# Side-chain replacements at an antibody interface with a RidA family protein

The site on this RidA family protein from the Terrabacteria group posed a mixed chemical problem. A helix bearing both acidic and basic side chains lay beside a polar loop and largely hydrophobic strands, and one antibody Fv had to accommodate all three.

Target sequence: MPLEDKATRLRIMREIAKYDMDTSLMNCSVINGVVYIDGRVSPMRSAGAPTDLRRVFENLEDTFRGMRDIQDVVIAVAYDTS

Starting Fv: VH: QVQLQESGPGLVKPSETLSLTCTVSGGSISSSDYSWGWIRQPPGKGLEWIGSIRDSGVSNYNPSLKSRVTISVDTSKNQFSLKMNSMTAADTAVYYCARLSTRRRGSDYYSSMLPFEYWGQGTLVTVSS VL: QSALTQPPSVSGAPGQRVAISCTGSSAFNFSLIKVHWYQQLPRTAPKLLIYGNDKRPSGVPDRFSGSQSGTSASLVITGLQPEDEADYFCQSFDLSLFARVFGTGTKVTVL

Computed backbone of the complex, before any changes:
Amino acid sequence: MPLEDKATRLRIMREIAKYDMDTSLMNCSVINGVVYIDGRVSPMRSAGAPTDLRRVFENLEDTFRGMRDIQDVVIAVAYDTS
Amino acid sequence: QVQLQESGPGLVKPSETLSLTCTVSGGSISSSDYSWGWIRQPPGKGLEWIGSIRDSGVSNYNPSLKSRVTISVDTSKNQFSLKMNSMTAADTAVYYCARLSTRRRGSDYYSSMLPFEYWGQGTLVTVSS
Amino acid sequence: QSALTQPPSVSGAPGQRVAISCTGSSAFNFSLIKVHWYQQLPRTAPKLLIYGNDKRPSGVPDRFSGSQSGTSASLVITGLQPEDEADYFCQSFDLSLFARVFGTGTKVTVL
């Protein structure tokens, strides 16, 4: 993996980590600035954790597309219900 | 209203390099909401994505063409360009530039892949001796 | 070499319904990775017709609709009109190539 893609992936994972949700079954890949996120994401039971995970990833996609090093974003995540 | 205009030679000799430019008007190429792409279509045949680029210079290419293609951007001229080396008769096609659309927050939103929302008129490139 | 297969042609009389399929390999799931459709009138550039499986851009008549059932997507034209005679292409993202791919294309003929 090119160093730029590795750095981009870390930035993306940092942005995702700002939300209190279960991403243990989620995968994130970056190839030539193209972000691909798949797998499963589940809500957390803690107070203040988001319940509309689809909305969270819509907001995250908007954030990612604002980053200069990101060419494109493909979100293919399955959202579990609690 | 954004418009895209392809320019470049209509005739290229075999083994030479194709060089095309897409000029963007009615909008800025320096946008976090868009990527910029090249697509081609051999006469009477289907569409083939060539590659895409951001204003930052980050690019992604169709693996089948990657070894001979370079896409570049010139934000000061509001343009992006295609160079394709080692042209052959099989590369005869209409070449289109296009904007890959990002869905704006709060109106019409989807999350998995950008469509090609706006296309240039296309320019025919013939490879002939 | 496209991973998205469409019938080469379909035809119908004015007023009829036609359907165009776009079939991917078993690696596709269109509920997760969306398909887009383009209309290409003769001697013109393609135009975005349907995006995100089933959404119409402004200016596209509601007689055009899209749907999906996992590895297959469909574009339906109801009330077929002479101006609908065109080539139609689906487009999605091929995960094995990590690339944008267009379907093989379908010519719609209005009889």
């Amino acid at each position: 993996m090119p160093l730029e893609d590795k750095a981009t992936r870390l930035r993306i994972m940092r942005e995702i980590a700002k939300y209190d949700m279960d991403t243990s079954l989620m995968n994130c890949s970056v190839i030539n600035g193209v972000v691909y996120i798949d797998g499963r994401v589940s809500p957390m039971r803690s107070a203040g954790a988001p319940t509309d995970l689809r909305r969270v990833f819509e907001n995250l996609e908007d954030t990612f597309r604002g980053m200069r090093d990101i060419q494109d974003v493909v979100i293919a995540v399955a959202y579990d219900t609690s | 209203q954004v418009q895209l205009q392809e320019s470049g030679p209509g005739l290229v000799k075999p083994s030479e390099t194709l060089s095309l430019t897409c000029t963007v008007s009615g909008g800025s190429i320096s946008s976090s909401d868009y990527s910029w792409g090249w697509i081609r279509q051999p006469p009477g045949k289907g569409l083939e994505w060539i590659g895409s680029i951001r204003d930052s210079g980050v690019s992604n290419y169709n693996p089948s063409l990657k070894s001979r293609v370079t896409i570049s951007v010139d934000t000061s001229k509001n343009q992006f360009s295609l160079k394709m080396n080692s042209m052959t008769a099989a590369d005869t096609a209409v070449y289109y530039c296009a904007r890959l659309s990002t869905r704006r927050r709060g109106s019409d939103y989807y999350s998995s892949m950008l469509p090609f929302e706006y296309w240039g008129q296309g320019t025919l490139v013939t490879v002939s001796s | 070499q496209s991973a998205l297969t469409q019938p080469p042609s379909v035809s119908g009389a004015p007023g009829q319904r036609v359907a165009i399929s776009c079939t991917g390999s078993s690696a596709f799931n269109f509920s997760l990775i969306k398909v887009h459709w383009y209309q290409q009138l003769p001697r013109t550039a393609p135009k975005l017709l349907i995006y995100g499986n089933d959404k119409r851009p402004s200016g596209v008549p509601d007689r055009f609709s899209g749907s999906q059932s996992g590895t297959s997507a469909s574009l339906v034209i109801t009330g077929l009109q002479p101006e609908d005679e065109a080539d139609y292409f689906c487009q999605s993202f091929d995960l094995s190539l990590f690339a944008r791919v267009f379907g093989t294309g379908t010519k719609v003929t209005v009889l």

All structures were predicted, and the binding outcomes were computed from their interfaces rather than measured. Antibody residues are marked HC (heavy chain) or LC (light chain), and unmarked residues belong to the target. Numbering is sequential along each chain. Each design was made from the best one so far, called the incumbent.

## HC V58W + LC F98K

HC V58, in CDR-H2, lay against D69 and Q71, with a backbone hydrogen bond to Q71. LC F98, in CDR-L3, covered I31, V34 and Y36. With both replacements installed, the Fv was predicted to be an equivalent binder, and the incumbent stayed.

The tryptophan reached N32 and G33, while the lysine kept I31 and Y36. Hydrogen bonds from HC S35, HC S52 and HC position 58 to Q71 disappeared, perhaps cancelling the gains.

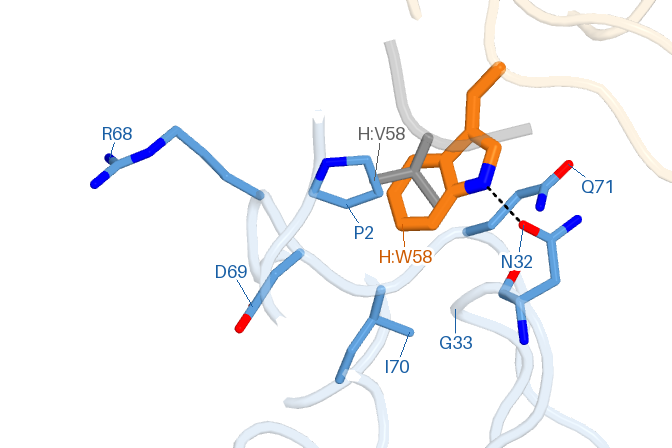
HC V58W near N32, G33, D69 and Q71, with the old side chain gray, the new one orange and target residues blue. Dashes in these pictures mark polar contacts in a single prediction; a bond that most other predictions lack is treated as absent in the text.

## HC V58W + HC T102I

The same tryptophan was paired with a replacement of HC T102, a CDR-H3 residue that grazed R65. The predicted effect on binding, judged against the incumbent, was a reduction. No reliable pose emerged to show which change was responsible.

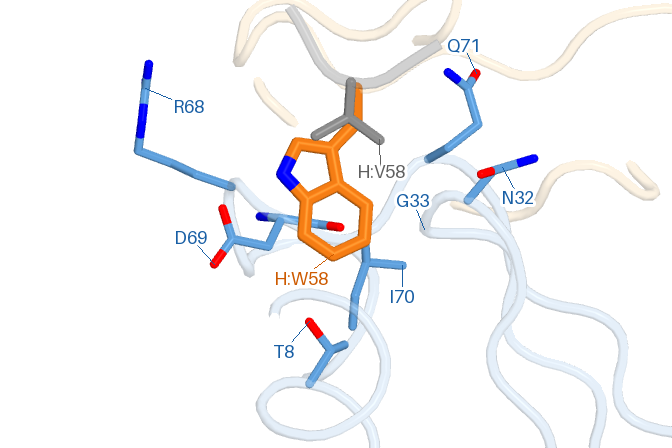
HC V58W near D69 and Q71, with the variant laid onto the earlier design's pose.

## HC V58W

Next came HC V58W alone, removing the valine beside D69 and Q71. It hurt predicted binding. The complex could not be modelled confidently, but an indole may be too bulky against this loop.

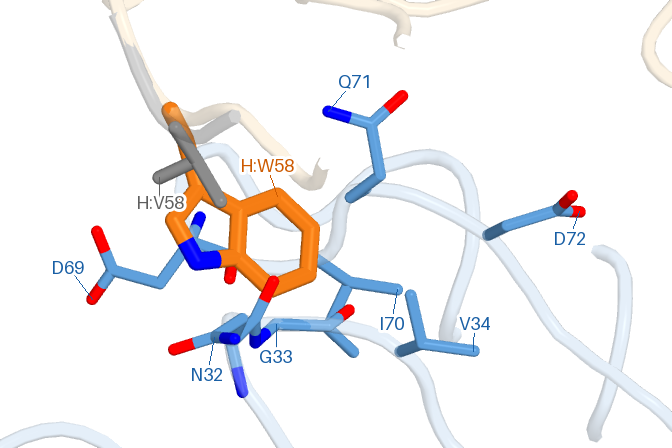
HC V58W near N32, D69 and Q71, overlaid on the earlier design's pose.

## HC L114Y

HC L114, in CDR-H3, rested on R65 and D72. Carrying tyrosine there, the modelled complex appeared less stable than the incumbent. Its geometry was uncertain, so a poor fit of the rigid ring among charged neighbours remained conjecture.

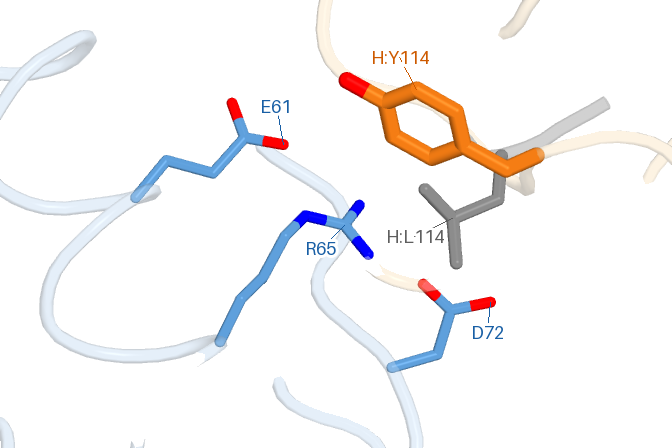
HC L114Y with E61, R65 and D72.

## HC R54S + LC F93L

HC R54, in CDR-H2, touched Q71 and hydrogen-bonded to the backbone of R65, M67 and I70. LC F93, in CDR-L3, contacted V74. With both replaced, the Fv was predicted to be an inferior binder.

No dependable pose resulted. Serine probably could not reach the carbonyls that arginine had engaged, although the smaller LC side chain may also have contributed.

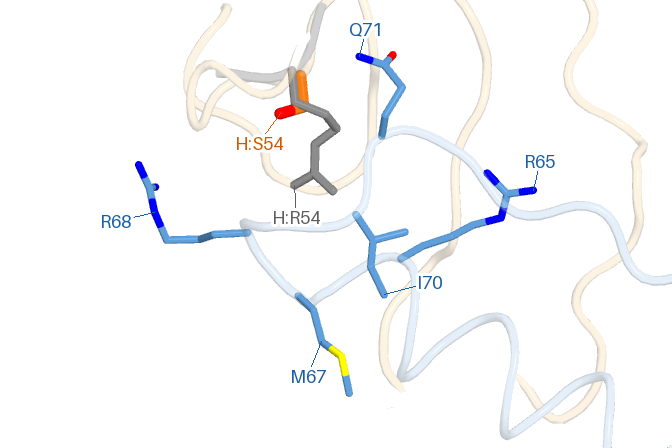
HC R54S near R65, M67 and I70, overlaid on the earlier design's pose.

## HC S107V + LC F98K

HC S107, in CDR-H3, had no persistent target contact, whereas LC F98 covered I31, V34 and Y36. The computed effect of this pair on binding was an improvement, and the design became the incumbent.

The valine also lacked a steady partner, and the lysine retained I31 and Y36, presumably through its methylene groups. The HC S112 backbone bonded to R65, HC N60 met Q71 and LC F93 met Y36, while HC S35 and HC S52 lost their bonds to Q71. A resettled interface may explain the gain, which could not be assigned to either replacement.

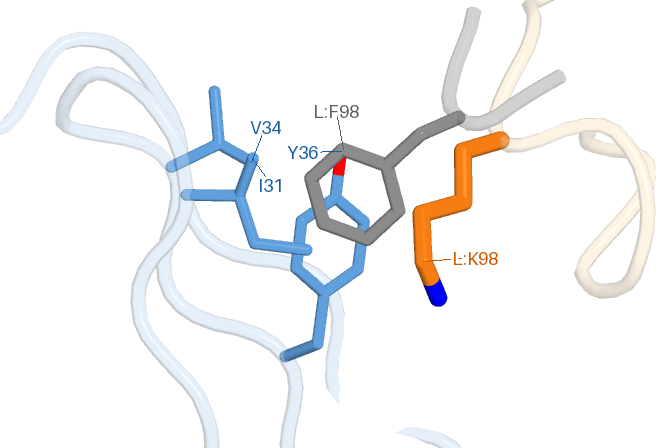
LC F98K with I31, V34 and Y36.

## HC V58W in the HC S107V + LC F98K background

HC V58 still lay against D69 and Q71 when tryptophan was tried again. The replacement hurt predicted binding severely. The indole touched only Q71, and HC S56 lost its hydrogen bond to the R68 backbone, again suggesting that bulk disturbed the fit of CDR-H2.

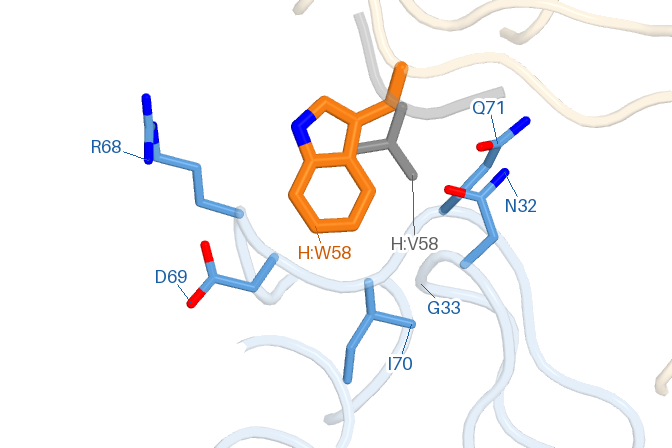
HC V58W with R68, D69 and Q71.

## HC R104T + HC S111Y

In CDR-H3, HC R104 brushed D62 and HC S111 brushed E61. Carrying both replacements, the modelled complex appeared far less stable than the incumbent.

The threonine made no lasting contact, and the tyrosine stayed marginal to E61. Removing a positive charge near the helix's acids may have mattered, but these slight contacts hardly explained so large a loss.

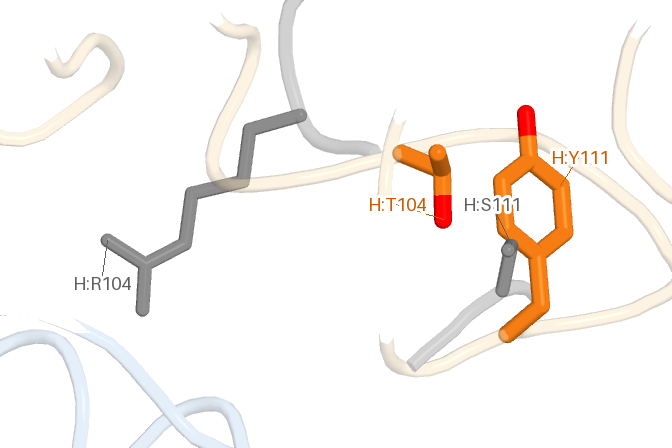
HC R104T + HC S111Y, with the old binder laid onto the new pose and no target residue close enough to draw.

## HC S111I + LC F93Y

HC S111 scarcely reached E61, while LC F93 sat on Y36 and V74. With isoleucine and tyrosine installed, the Fv was predicted to be a far inferior binder.

The tyrosine kept both contacts and added a hydrogen bond to Y36, and the isoleucine remained peripheral. However, HC S112 and HC L114 lost contacts with R65, so a shift in CDR-H3 may have outweighed the new bond.

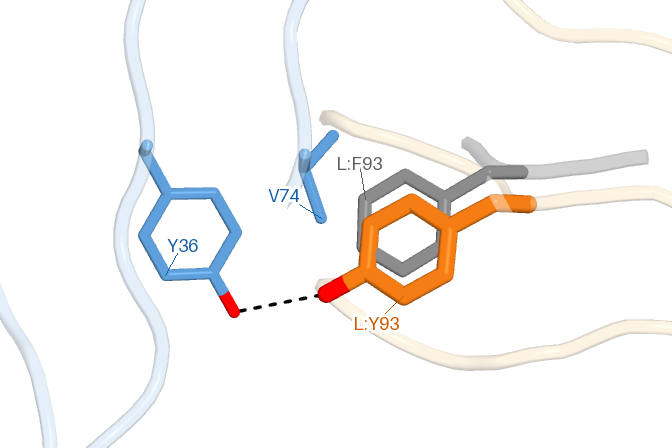
LC F93Y with Y36 and V74.

## HC L114R

HC L114 leaned on R65 in the incumbent. The predicted effect of arginine on binding was an improvement, and the replacement was carried forward.

The new side chain still lay against R65 and formed salt bridges with E61 and D62, which apparently outweighed the nearby like charge. Unlike leucine or tyrosine, arginine offered both a flexible stalk and a cationic tip. HC R104 also gained a hydrogen bond to N59 while approaching the positively charged R55.

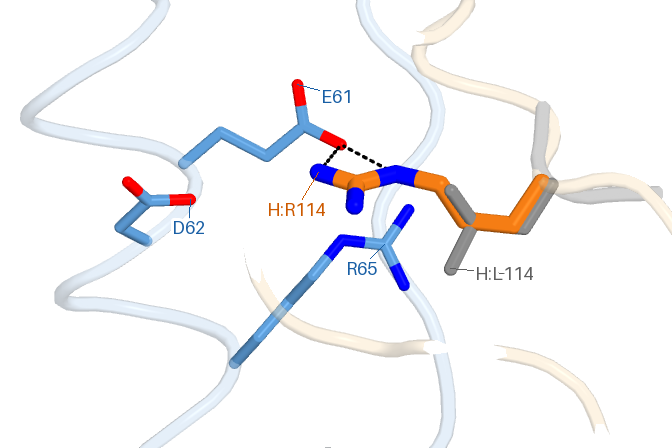
HC L114R with E61, D62 and R65.

## HC T102D + LC F93W

This pair altered HC T102, now against R65, and LC F93, on Y36 and V74. It hurt predicted binding greatly.

The tryptophan preserved the ring's contacts, but the aspartate left R65 instead of pairing with it, and HC R54 lost its bond to that residue's backbone. The helix's acids may have repelled the carboxylate, though the larger ring could share the blame.

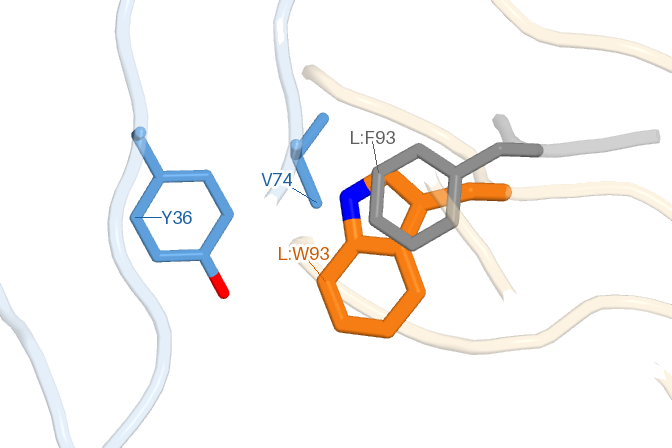
LC F93W with Y36 and V74.

## HC S111D + HC S112E

HC S111 skimmed E61. HC S112 nestled against V74 and I75, bonding to the backbone of V73 and I75 and, through its own backbone, to R65. Carrying two acids there, the modelled complex appeared far less stable than the incumbent.

No trustworthy pose was obtained. Glutamate plausibly overfilled the serine's niche, and aspartate may have been repelled by E61.

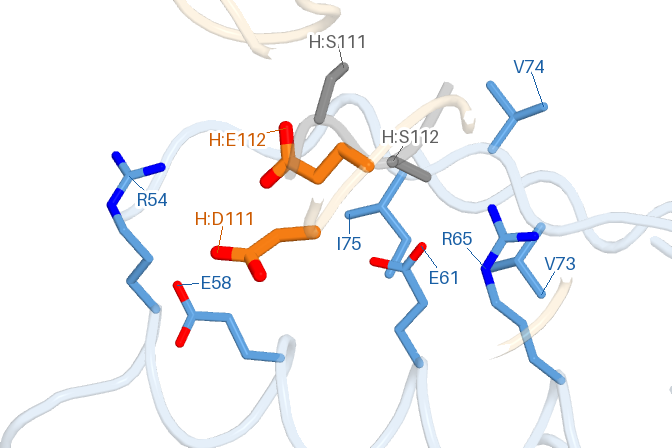
HC S111D + HC S112E with E61, R65, V73, V74 and I75.

## HC S59Y

HC S59, in CDR-H2, made only glancing contact with N32 and Q71. With tyrosine installed, the Fv was predicted to be an inferior binder.

The ring gained nothing locally. In CDR-H3, the HC R104 salt bridge to E58 and the HC Y109 hydrogen bond to E61 vanished, for reasons the local contacts did not reveal.

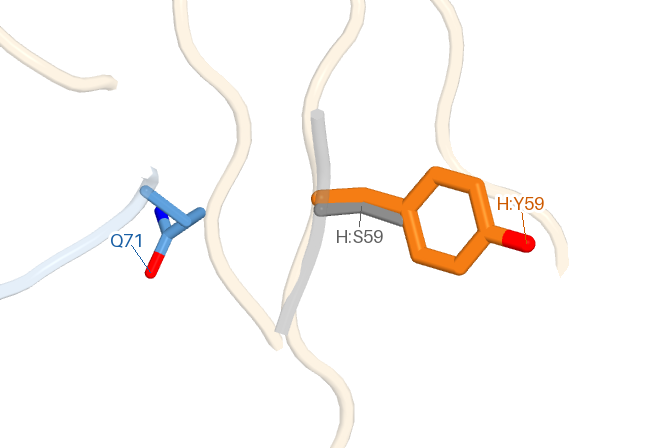
HC S59Y with Q71.

## HC I53L + HC R104V

HC I53, in CDR-H2, just reached Q71. HC R104 by now formed salt bridges with E58 and D62 and a hydrogen bond to N59. The computed effect of replacing both was a reduction in binding.

The leucine stayed marginal, and the valine merely grazed D62. Lost charge pairing was the likelier cause, although it was not tested separately.

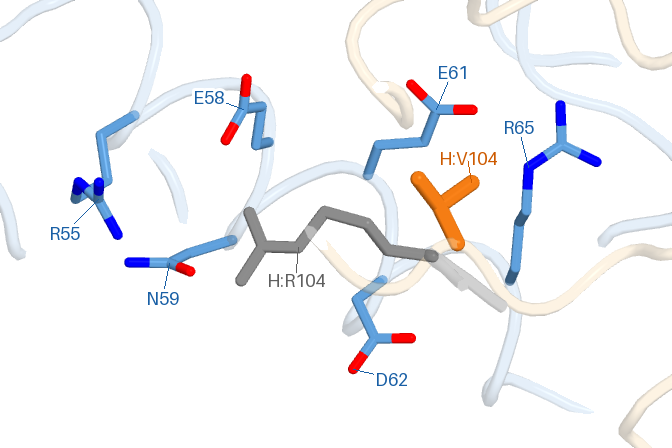
HC R104V with R55, E58, N59 and D62.

## HC Y109G + LC K98F

This design removed the HC Y109 ring, which touched E58 and bonded to E61, and reverted LC K98, which lay on I31 and Y36. The combination hurt predicted binding.

Phenylalanine recovered V34, but glycine held no steady contact and HC S112 lost its bond to V73. A looser CDR-H3, the missing lysine or both could have been responsible.

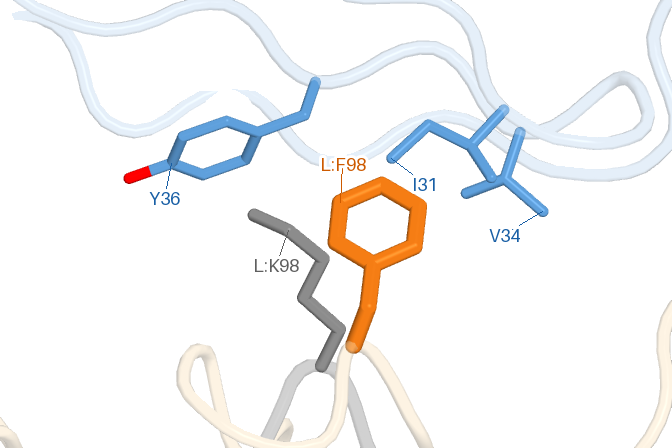
LC K98F with I31, V34 and Y36.

## HC T102L + HC G106R

HC T102 abutted R65, while HC G106, also in CDR-H3, had no regular partner. Carrying both replacements, the modelled complex appeared more stable than the incumbent, which it succeeded.

Leucine maintained the R65 contact, and arginine found no steady partner. HC Y110 engaged E58 and E61, although HC R104 lost its E58 salt bridge and N59 bond, and HC R54 its M67 bond. Better nonpolar packing along R65 or a reshaped loop may have produced the gain.

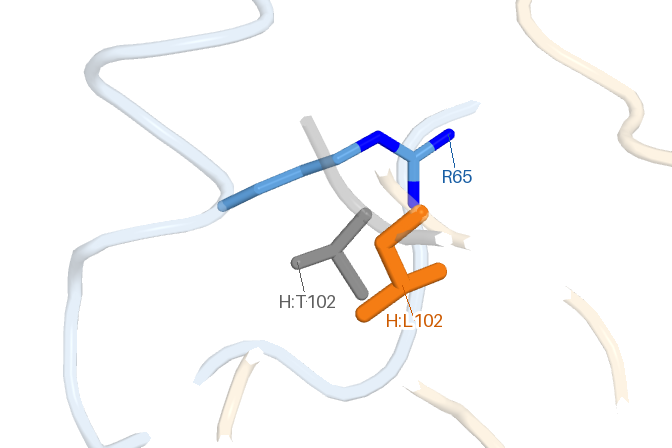
HC T102L with R65.

## The combined replacements

The best design carried HC T102L + HC G106R + HC S107V + HC L114R + LC F98K. It was predicted to bind far better than the starting Fv, with moderate confidence in the modelled interface.

Final Fv: VH: QVQLQESGPGLVKPSETLSLTCTVSGGSISSSDYSWGWIRQPPGKGLEWIGSIRDSGVSNYNPSLKSRVTISVDTSKNQFSLKMNSMTAADTAVYYCARLSLRRRRVDYYSSMRPFEYWGQGTLVTVSS VL: QSALTQPPSVSGAPGQRVAISCTGSSAFNFSLIKVHWYQQLPRTAPKLLIYGNDKRPSGVPDRFSGSQSGTSASLVITGLQPEDEADYFCQSFDLSLKARVFGTGTKVTVL

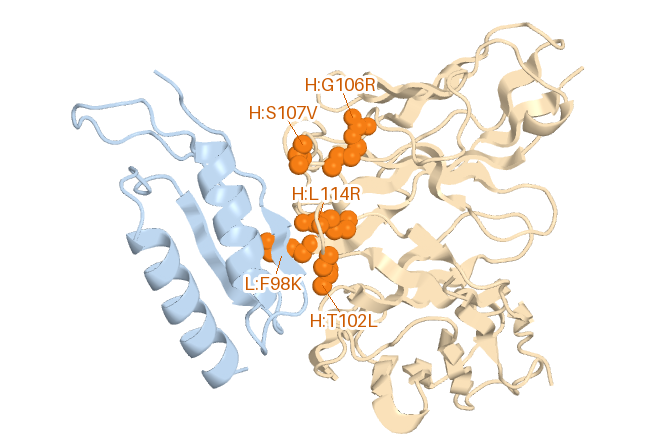
The final complex, with the target pale blue, the binder pale orange and side chains that differ from the start as orange spheres.

## What the predictions favored

At the helix, the predictions favored long cationic side chains: HC R114 paired with E61, the only improvement traced to a single replacement, and HC R104 paired with D62. HC L102 against R65 and HC Y110 against E58 and E61 completed that surface. The target's loop appeared to suit a long hydrogen-bond donor at HC R54 and a compact residue at HC V58. Along the strands, the preferred design kept a small HC S112 against I75, the LC F93 ring on Y36 and V74, LC K98 across I31 and Y36, and LC R100 paired with D72.

The predictions disfavored large aromatics at HC positions 58, 59 and 114. Designs that added acids to CDR-H3, shortened HC R54 or HC R104, or replaced HC S111 or LC F93 also fared worse, although each of these warnings rested on paired replacements.